The target is the DUF4123 domain-containing protein from Stenotrophomonas.

Target sequence: MEYAIVDAAASPQIANVLGGYATSGIAWPLFEHQPEASSADVGPWLIQLNGDGWVRRWLLNLEARPGRVCWVTSDEPVGAVIEHLQARLEVRLSDGGLALFRFWDGRALYRVWTVMTREQKRAFMAPFLRWSVWLQGQQWQLDRDVVEKS

Starting binder, the first current lead: MRRYVDFDFDNARDVEIIDYRDVLYLIILAADENGEVHFVIYYRKDGELYAHLVSPSASPEEIKETVRELAE

Predicted structure:
């Protein structure tokens, strides 16, 4: 199944569109059931791309600005994908606080990826066949098969 | 009060990577959501991923000492 992760923080219009797709059962706010739930509509969302050409074109336009959209493929149930992503929304600060891990932003993802062990990379990729995100003018792709062989 | 710090990556820059006792420490310069600039040190310890914030006025020597302290 192909999905996108979409940051709704940039515009109320993004949150409105995603809310409509949530009513259709194909979009899910990742802050739901998290401590950030009061901001769920303006946070990161997972949206299913099965066959809707308008959704894909809309997201391609959003992706023109860095940090708004990434693309993931998974053969796991959507509930398992959501739980996996929700468990990884944060990086611990050394003082006991938390920083948001914007894994849908290639500029954040590559930095955390750089310091991960091989096992941490495998755990991150476990439900995903492919993760694709904009970084420095091109798509950066992470493939589970490549990570598992490394 | 926010539960988390939220970095602005539009103007973030990589500064250096320090390999200390076979652990990588990635040092970047980034602003938080309030516009306050930090050295941010990404690293791992005991199977967990961390970020550590340092004053942007820290010297290279102070950053190296901080890495040694984080490794403890």

Every structure and every effect described here comes from computer models, and none has been checked in the laboratory.

## V5E/A12K/D14E

In which direction is V5E/A12K/D14E predicted to push binding? Downward, and by a large margin; the current lead stays. In the lead, the binder's Val5, on its first strand, packs on the target's Leu93 and Ala99 and shares backbone hydrogen bonds with Leu98 and Leu100. Asp14, on the second strand, forms a salt bridge with Arg111 and also contacts Tyr110, while Ala12 sits in a loop near Arg111. The model finds no reliable placement for the mutant, so its new contacts can't be read. One likely factor is that Glu5 puts a charge where a nonpolar side chain had met Leu93 and Ala99.

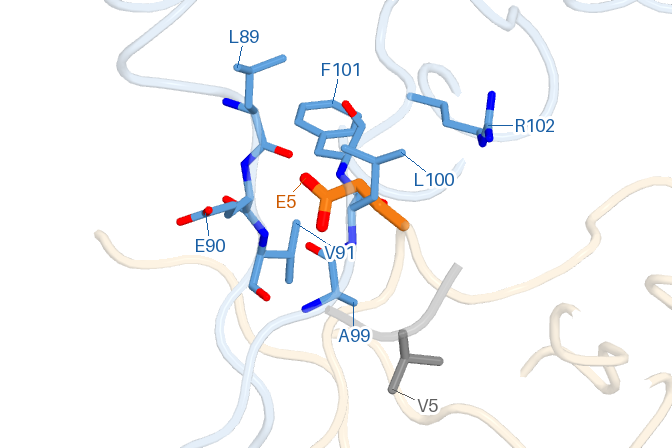
V5E, with the old side chain gray, the new one orange and target residues including Leu93-side neighbors Val91, Ala99 and Leu100 blue, laid onto the earlier design's pose. Throughout, dashed lines are the polar contacts of just the one model drawn; the text goes by what most predictions agree on, which may be fewer bonds.

## Y4F/E48L/A51M

Is binding predicted to be tighter or looser after Y4F/E48L/A51M? Looser, by a lot, so the lead is unchanged. Phe4, in a loop, keeps Tyr4's packing on the target's Glu36, Leu98, Ala99 and Leu100 and adds Leu89 and Glu90. Leu48, like Glu48 before it, makes only slight contact. Met51 keeps Ala51's backbone pairing with Arg92 and Ser94 and newly packs on Val91 and Ala99. Elsewhere, the binder's Tyr42 loses Arg111 and Val115. These contacts don't account for so large a drop, though the extra bulk at position 51 may be hard to accommodate.

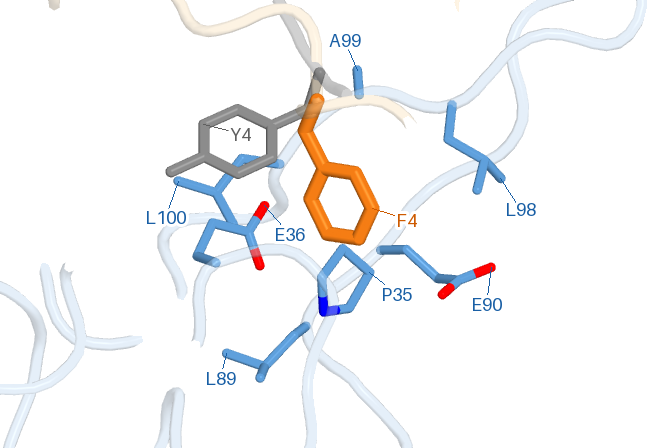
Y4F beside the target's Glu36, Leu89, Glu90, Leu98 and Leu100.

## D10T/D14N/L24F

In terms of predicted binding, is the D10T/D14N/L24F mutant an improvement or a regression? A regression, and a large one; the lead holds. Asp10, in a loop, has a salt bridge with the target's Arg107, which Thr10 only grazes. Asn14 trades Asp14's salt bridge with Arg111 for a hydrogen bond and gives up Tyr110. Phe24 touches Val115 as lightly as Leu24 did. The binder's Leu49 also loses its backbone pairing with Arg92. Removing negative charge opposite arginines probably contributes, but the three mutations can't be separated.

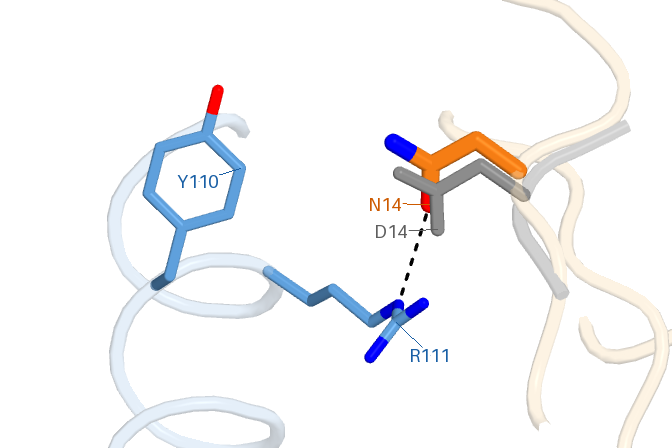
D14N beside the target's Tyr110 and Arg111.

## V5W/F7Y/D14R

Is predicted binding to the target preserved in the V5W/F7Y/D14R mutant? No, it is greatly reduced, and the lead stays. Val5 pairs with the target's edge at Leu98 and Leu100, Phe7 lies lightly against Ala99 and Arg102, and Asp14 bridges to Arg111. Again the model settles on no dependable pose, so the replacements' contacts are unknown. Arg14 would bring positive charge towards the target's positive Arg111, a plausible source of trouble, as is the much greater size of Trp5.

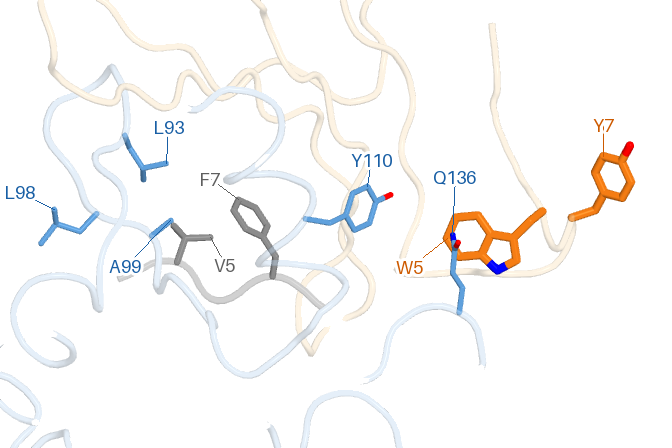
V5W/F7Y laid onto the earlier design's pose, near the target's Leu93, Leu98, Ala99 and Tyr110.

## R44S

Which way is R44S predicted to move binding? Upward, plainly, and this mutant becomes the current lead. Arg44, on the fourth strand, has a side-chain hydrogen bond to the backbone of the target's Val115 and packs on Thr117. Ser44 gives up both and hydrogen-bonds to Gln120 instead. Nearby, the binder's Glu48 now packs on Arg92 and Leu49 on Val112. A shorter side chain may simply let this crowded area settle better. Because the mutation is alone, the predicted gain belongs to it.

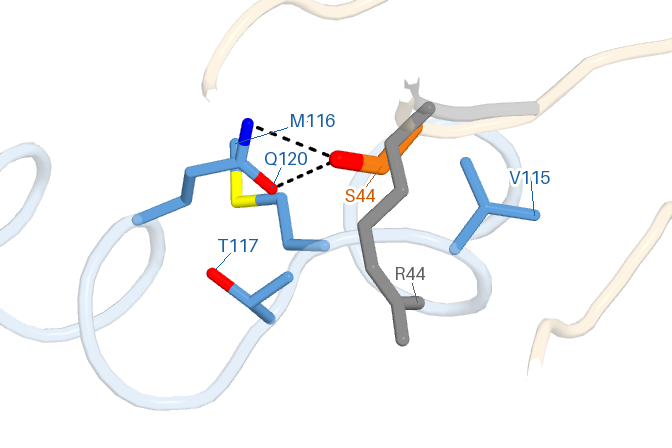
R44S beside the target's Val115, Thr117 and Gln120.

## D10Y

Is predicted binding tighter or looser after D10Y? Looser, so the lead keeps Asp10. The loop residue's salt bridge with the target's Arg107 is replaced by Tyr10 packing on the same arginine. The binder's Phe9 loses its own contact with Arg107, Asp14 its packing on Tyr110, and Tyr42 its packing on Arg111. New contacts from Phe7 to Ala99 and from Ala12's backbone to Arg111 don't make up for this in the prediction. The likely reason is charge: tyrosine can't balance the arginine as aspartate does.

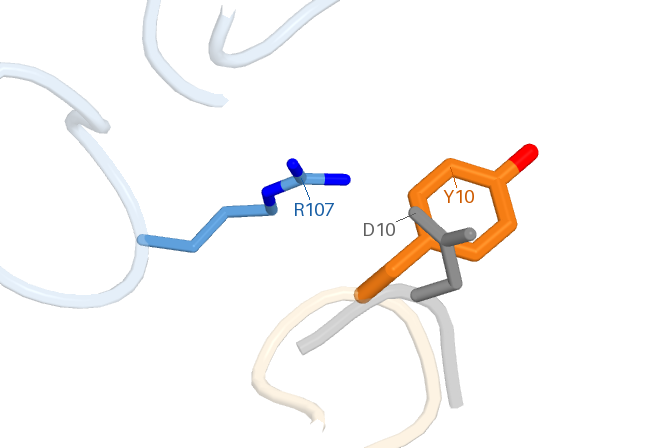
D10Y beside the target's Arg107.

## V5L/L49F/L53V

Set against the current lead, is V5L/L49F/L53V a predicted improvement or a regression? A regression, again large, and the lead stands. Leu5 still packs on the target's Leu93 and Ala99 but keeps only the backbone bond to Leu100, not the one to Leu98. On the fifth strand, Phe49 reaches Val91 and Val115 and keeps Val112, yet loses Met116, Gln120 and the backbone pairing with Arg92. Val53 touches Leu93 lightly, as Leu53 did. Phe49 may be too large for its place, though the mutations were tested only together.

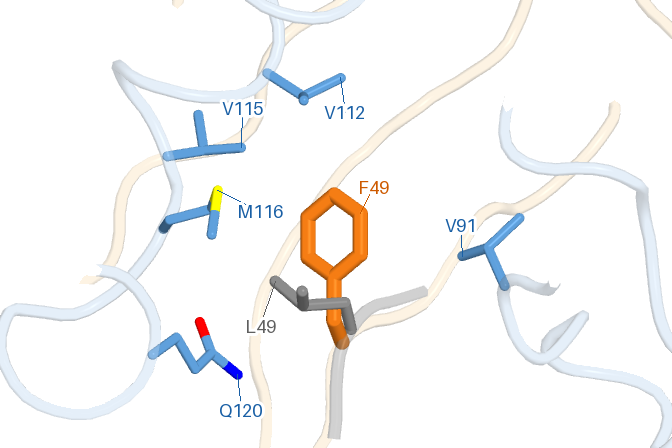
L49F beside the target's Val91, Val112, Val115, Met116 and Gln120.

## F9H/A12R/Y50G

Does the F9H/A12R/Y50G mutant preserve predicted binding? No, it is reduced, and the lead is unchanged. Phe9, in a loop, packs on the target's Arg107, Ala108 and Arg111; His9 keeps Arg107 and hydrogen-bonds to Arg111. Arg12 finds no lasting contact. On the fifth strand, Tyr50 packs on Arg92, while Gly50 hardly meets it. The binder's Tyr4 also loses Glu36, Leu98 and Ala99, as Arg2 takes up contacts with Gln34, Pro35 and Glu36. Lost aromatic surface at positions 9 and 50 is a reasonable suspect.

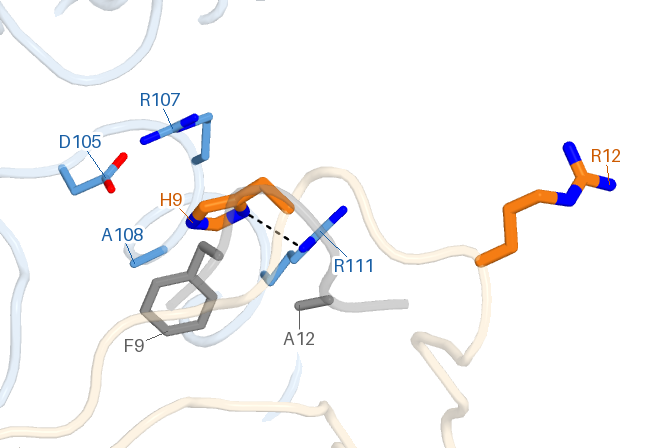
F9H/A12R beside the target's Arg107, Ala108 and Arg111.

## E48H/L49D/A51F

Where is E48H/L49D/A51F predicted to take binding? Sharply downward; the lead remains. His48 swaps Glu48's salt bridge with the target's Arg92 for a hydrogen bond and still packs there. Asp49 loses Leu49's packing on Val112, Met116 and Gln120, along with the backbone pairing to Arg92. Phe51 keeps Ala51's backbone bonds and adds Val91 and Ala99. A charged side chain probably suits the nonpolar surroundings of Val112 and Met116 poorly, but Phe51 or His48 could share the blame.

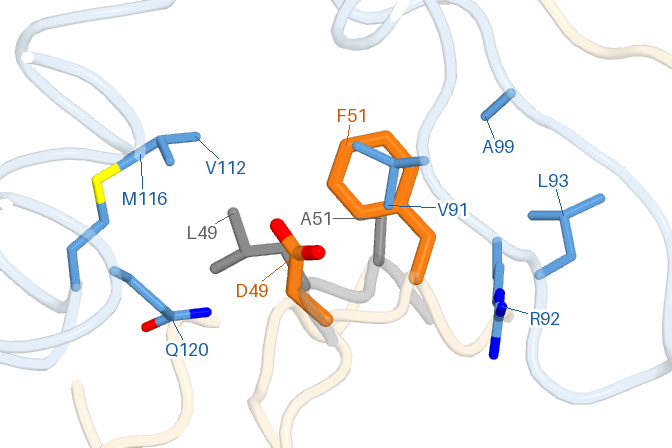
L49D/A51F beside the target's Val91, Arg92, Ala99, Val112 and Met116.

## Y4R/D6N/L49M

Tighter or looser predicted binding after Y4R/D6N/L49M? Looser, so none of the three is kept. Tyr4 hydrogen-bonds to the target's Glu36; Arg4 makes salt bridges with Glu36 and Glu90, plus a hydrogen bond to Gln34. On the first strand, Asn6 replaces Asp6's salt bridge with Arg102 by a hydrogen bond and packs on Leu100. Met49 keeps the backbone pairing and Val112, gains Val91 and Phe101, and loses Met116 and Gln120. Losing the negative charge opposite Arg102 may hurt, but this mutant can't isolate it.

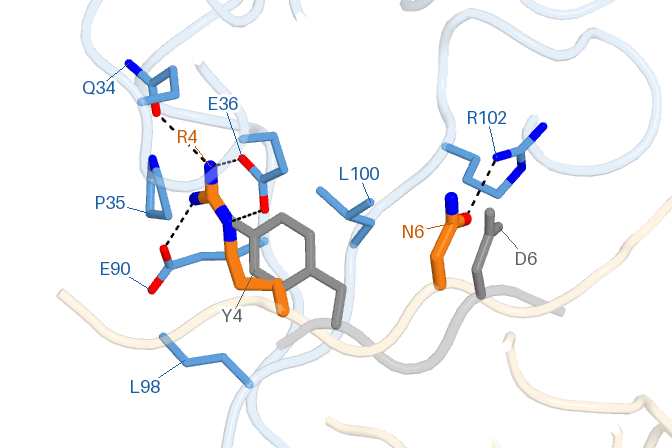
Y4R/D6N beside the target's Gln34, Glu36, Glu90, Leu100 and Arg102.

## Y4R/L26N/E72R

How does Y4R/L26N/E72R compare with the current lead in predicted binding: improvement or regression? An improvement, a plain one, and all three mutations carry forward. Arg4 again bridges to the target's Glu36 and Glu90 and hydrogen-bonds to Gln34. On the third strand, Leu26 packs on Arg111, whereas Asn26's side chain hydrogen-bonds to that residue's backbone. Position 72 has no steady contact before or after. The binder's Asp10 also gains a salt bridge with Arg65. Arg4's charge suits the two glutamates, but the gain can't be assigned to any one mutation.

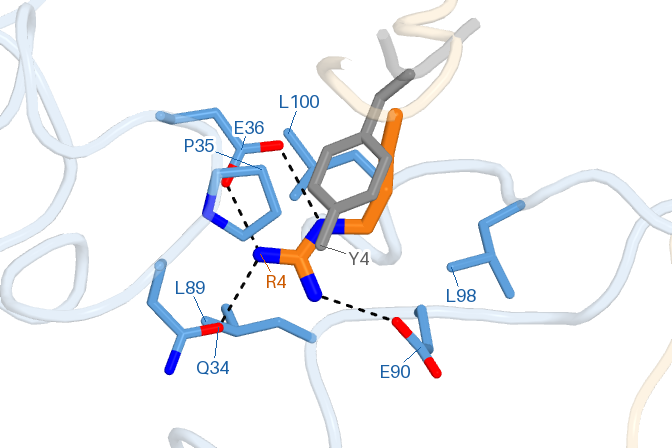
Y4R beside the target's Gln34, Pro35, Glu36 and Glu90.

## L53R

Is predicted binding preserved with L53R? Yes, essentially; it is on par, and the lead keeps Leu53. This fifth-strand residue packs on the target's Leu93. Arg53 does too, and adds a salt bridge with Asp95. The binder's Phe7 and Phe9 gain contacts with Ala99 and Arg111, while Tyr42 loses Arg111. The new charge pair may bring little net benefit if it sits in water-exposed surroundings.

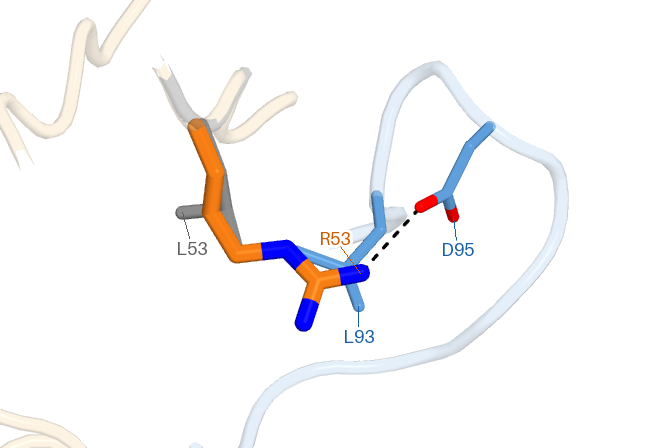
L53R beside the target's Leu93 and Asp95.

## D6E

In which direction does D6E push predicted binding? Nowhere much; it stays level, and Asp6 remains in the lead. Both side chains form a salt bridge with the target's Arg102, and the longer Glu6 also packs on Leu100. The likely explanation is that the negative charge is what matters here, and both residues supply it.

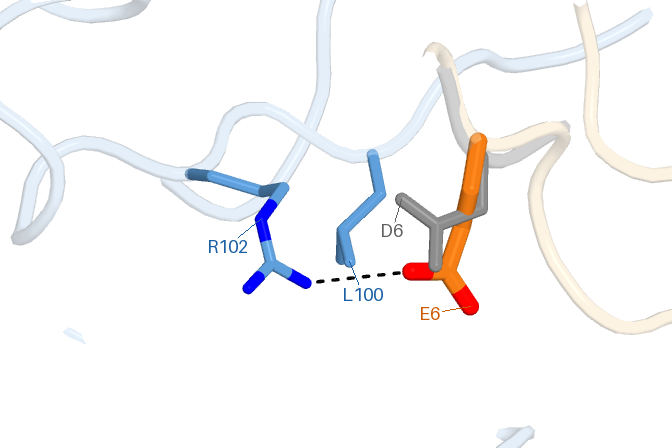
D6E beside the target's Leu100 and Arg102.

## D14E/N26Y/L49E

Tighter or looser after D14E/N26Y/L49E, by prediction? Much looser; the lead stays. The whole modelled pose shifts. Glu14 loses the salt bridge with the target's Arg111, and Tyr26 loses the hydrogen bond to that residue's backbone. Glu49 only skims Val91 and Val112, losing Met116, Gln120 and the backbone pairing with Arg92. Even Val5 comes away from Leu93 and Ala99. Placing a charge at the largely nonpolar site around position 49 is a likely contributor.

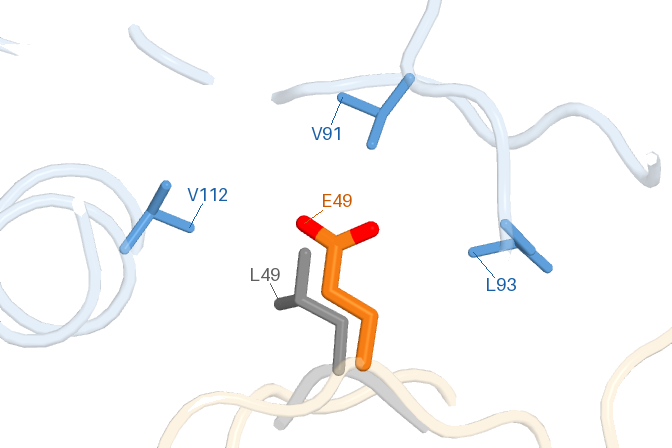
L49E beside the target's Val91, Leu93 and Val112, with the old binder laid onto the new pose.

## D14N/S44A/E48K

Is the D14N/S44A/E48K mutant a predicted improvement or regression over the lead? Neither; it performs on par, and the lead is kept. Asn14 hydrogen-bonds to the target's Arg111 in place of the salt bridge. Ala44 loses the hydrogen bond to Gln120. Lys48 still packs on Arg92 despite their like charges, and its backbone hydrogen-bonds to Gln120. The binder's Leu24 gains Thr114 and Val115. Gains and losses may offset each other, so no single swap can be called harmless.

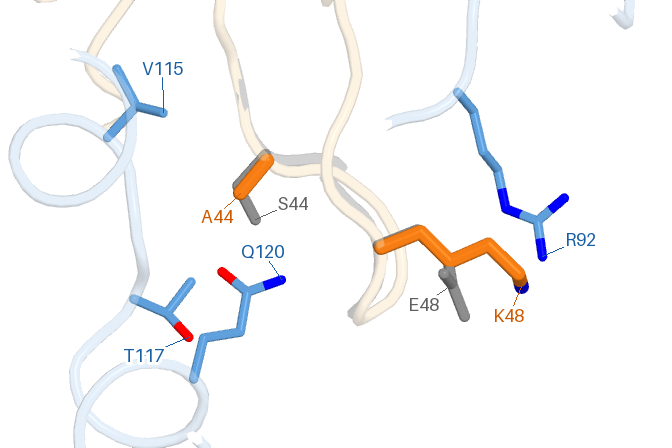
S44A/E48K beside the target's Arg92, Val115, Thr117 and Gln120.

## R4F

Is predicted binding preserved with R4F? Yes, about the same, and the lead keeps Arg4. Phe4 gives up the salt bridges with the target's Glu36 and Glu90 and the hydrogen bond to Gln34. In exchange it packs on Leu89 and Glu36 while keeping Glu90, Leu98, Ala99 and Leu100. Nonpolar contact seems able to stand in for charge at this position.

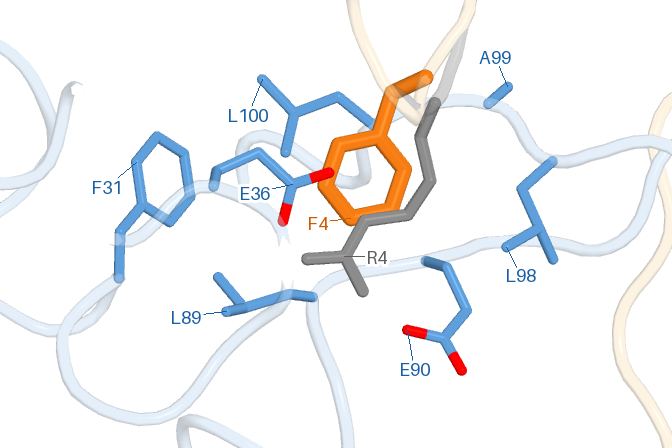
R4F beside the target's Glu36, Leu89, Glu90, Leu98 and Leu100.

## What this target wants from a binder

The best design overall is the start plus R44S and Y4R/L26N/E72R, predicted to bind far better than the start.

Final design: MRRRVDFDFDNARDVEIIDYRDVLYNIILAADENGEVHFVIYYSKDGELYAHLVSPSASPEEIKETVRELAR

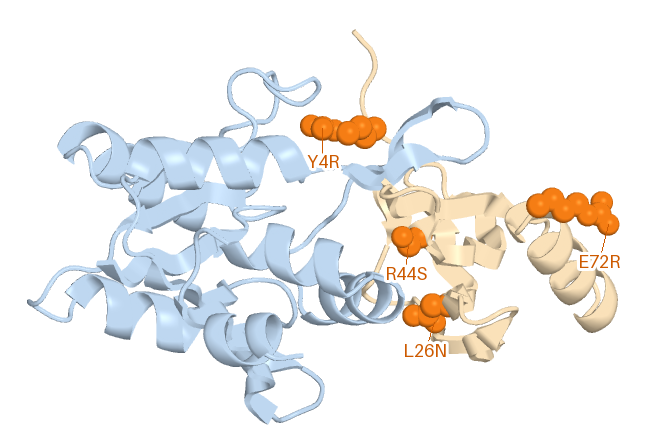
The whole final complex, target pale blue and binder pale orange, with side chains that differ from the start as orange spheres.

The predictions favor a binder whose first and fifth strands pair with the target's strands, with modest nonpolar side chains facing them. Val5 and Leu49 carry much of this: every replacement tried at either position came in a losing mutant, so keep them, and above all avoid charge there. Keep position 51 small, since Met and Phe both appeared in large losses, though never alone.

Around the target's arginines, the predictions favor negative charge. Asp10 opposite Arg107 has the clearest support, because D10Y loses on its own. Position 6 accepts Asp or Glu opposite Arg102. Asp14 suits Arg111, although Asn14 appeared in a mutant that held level. Avoid adding positive charge near Arg111.

Position 44 favors a short side chain over Arg. Position 4 can use either Arg, beside Glu36 and Glu90, or a nonpolar aromatic, and position 53 accepts Leu or Arg. Asn26 came with a gain, but its own share remains unknown.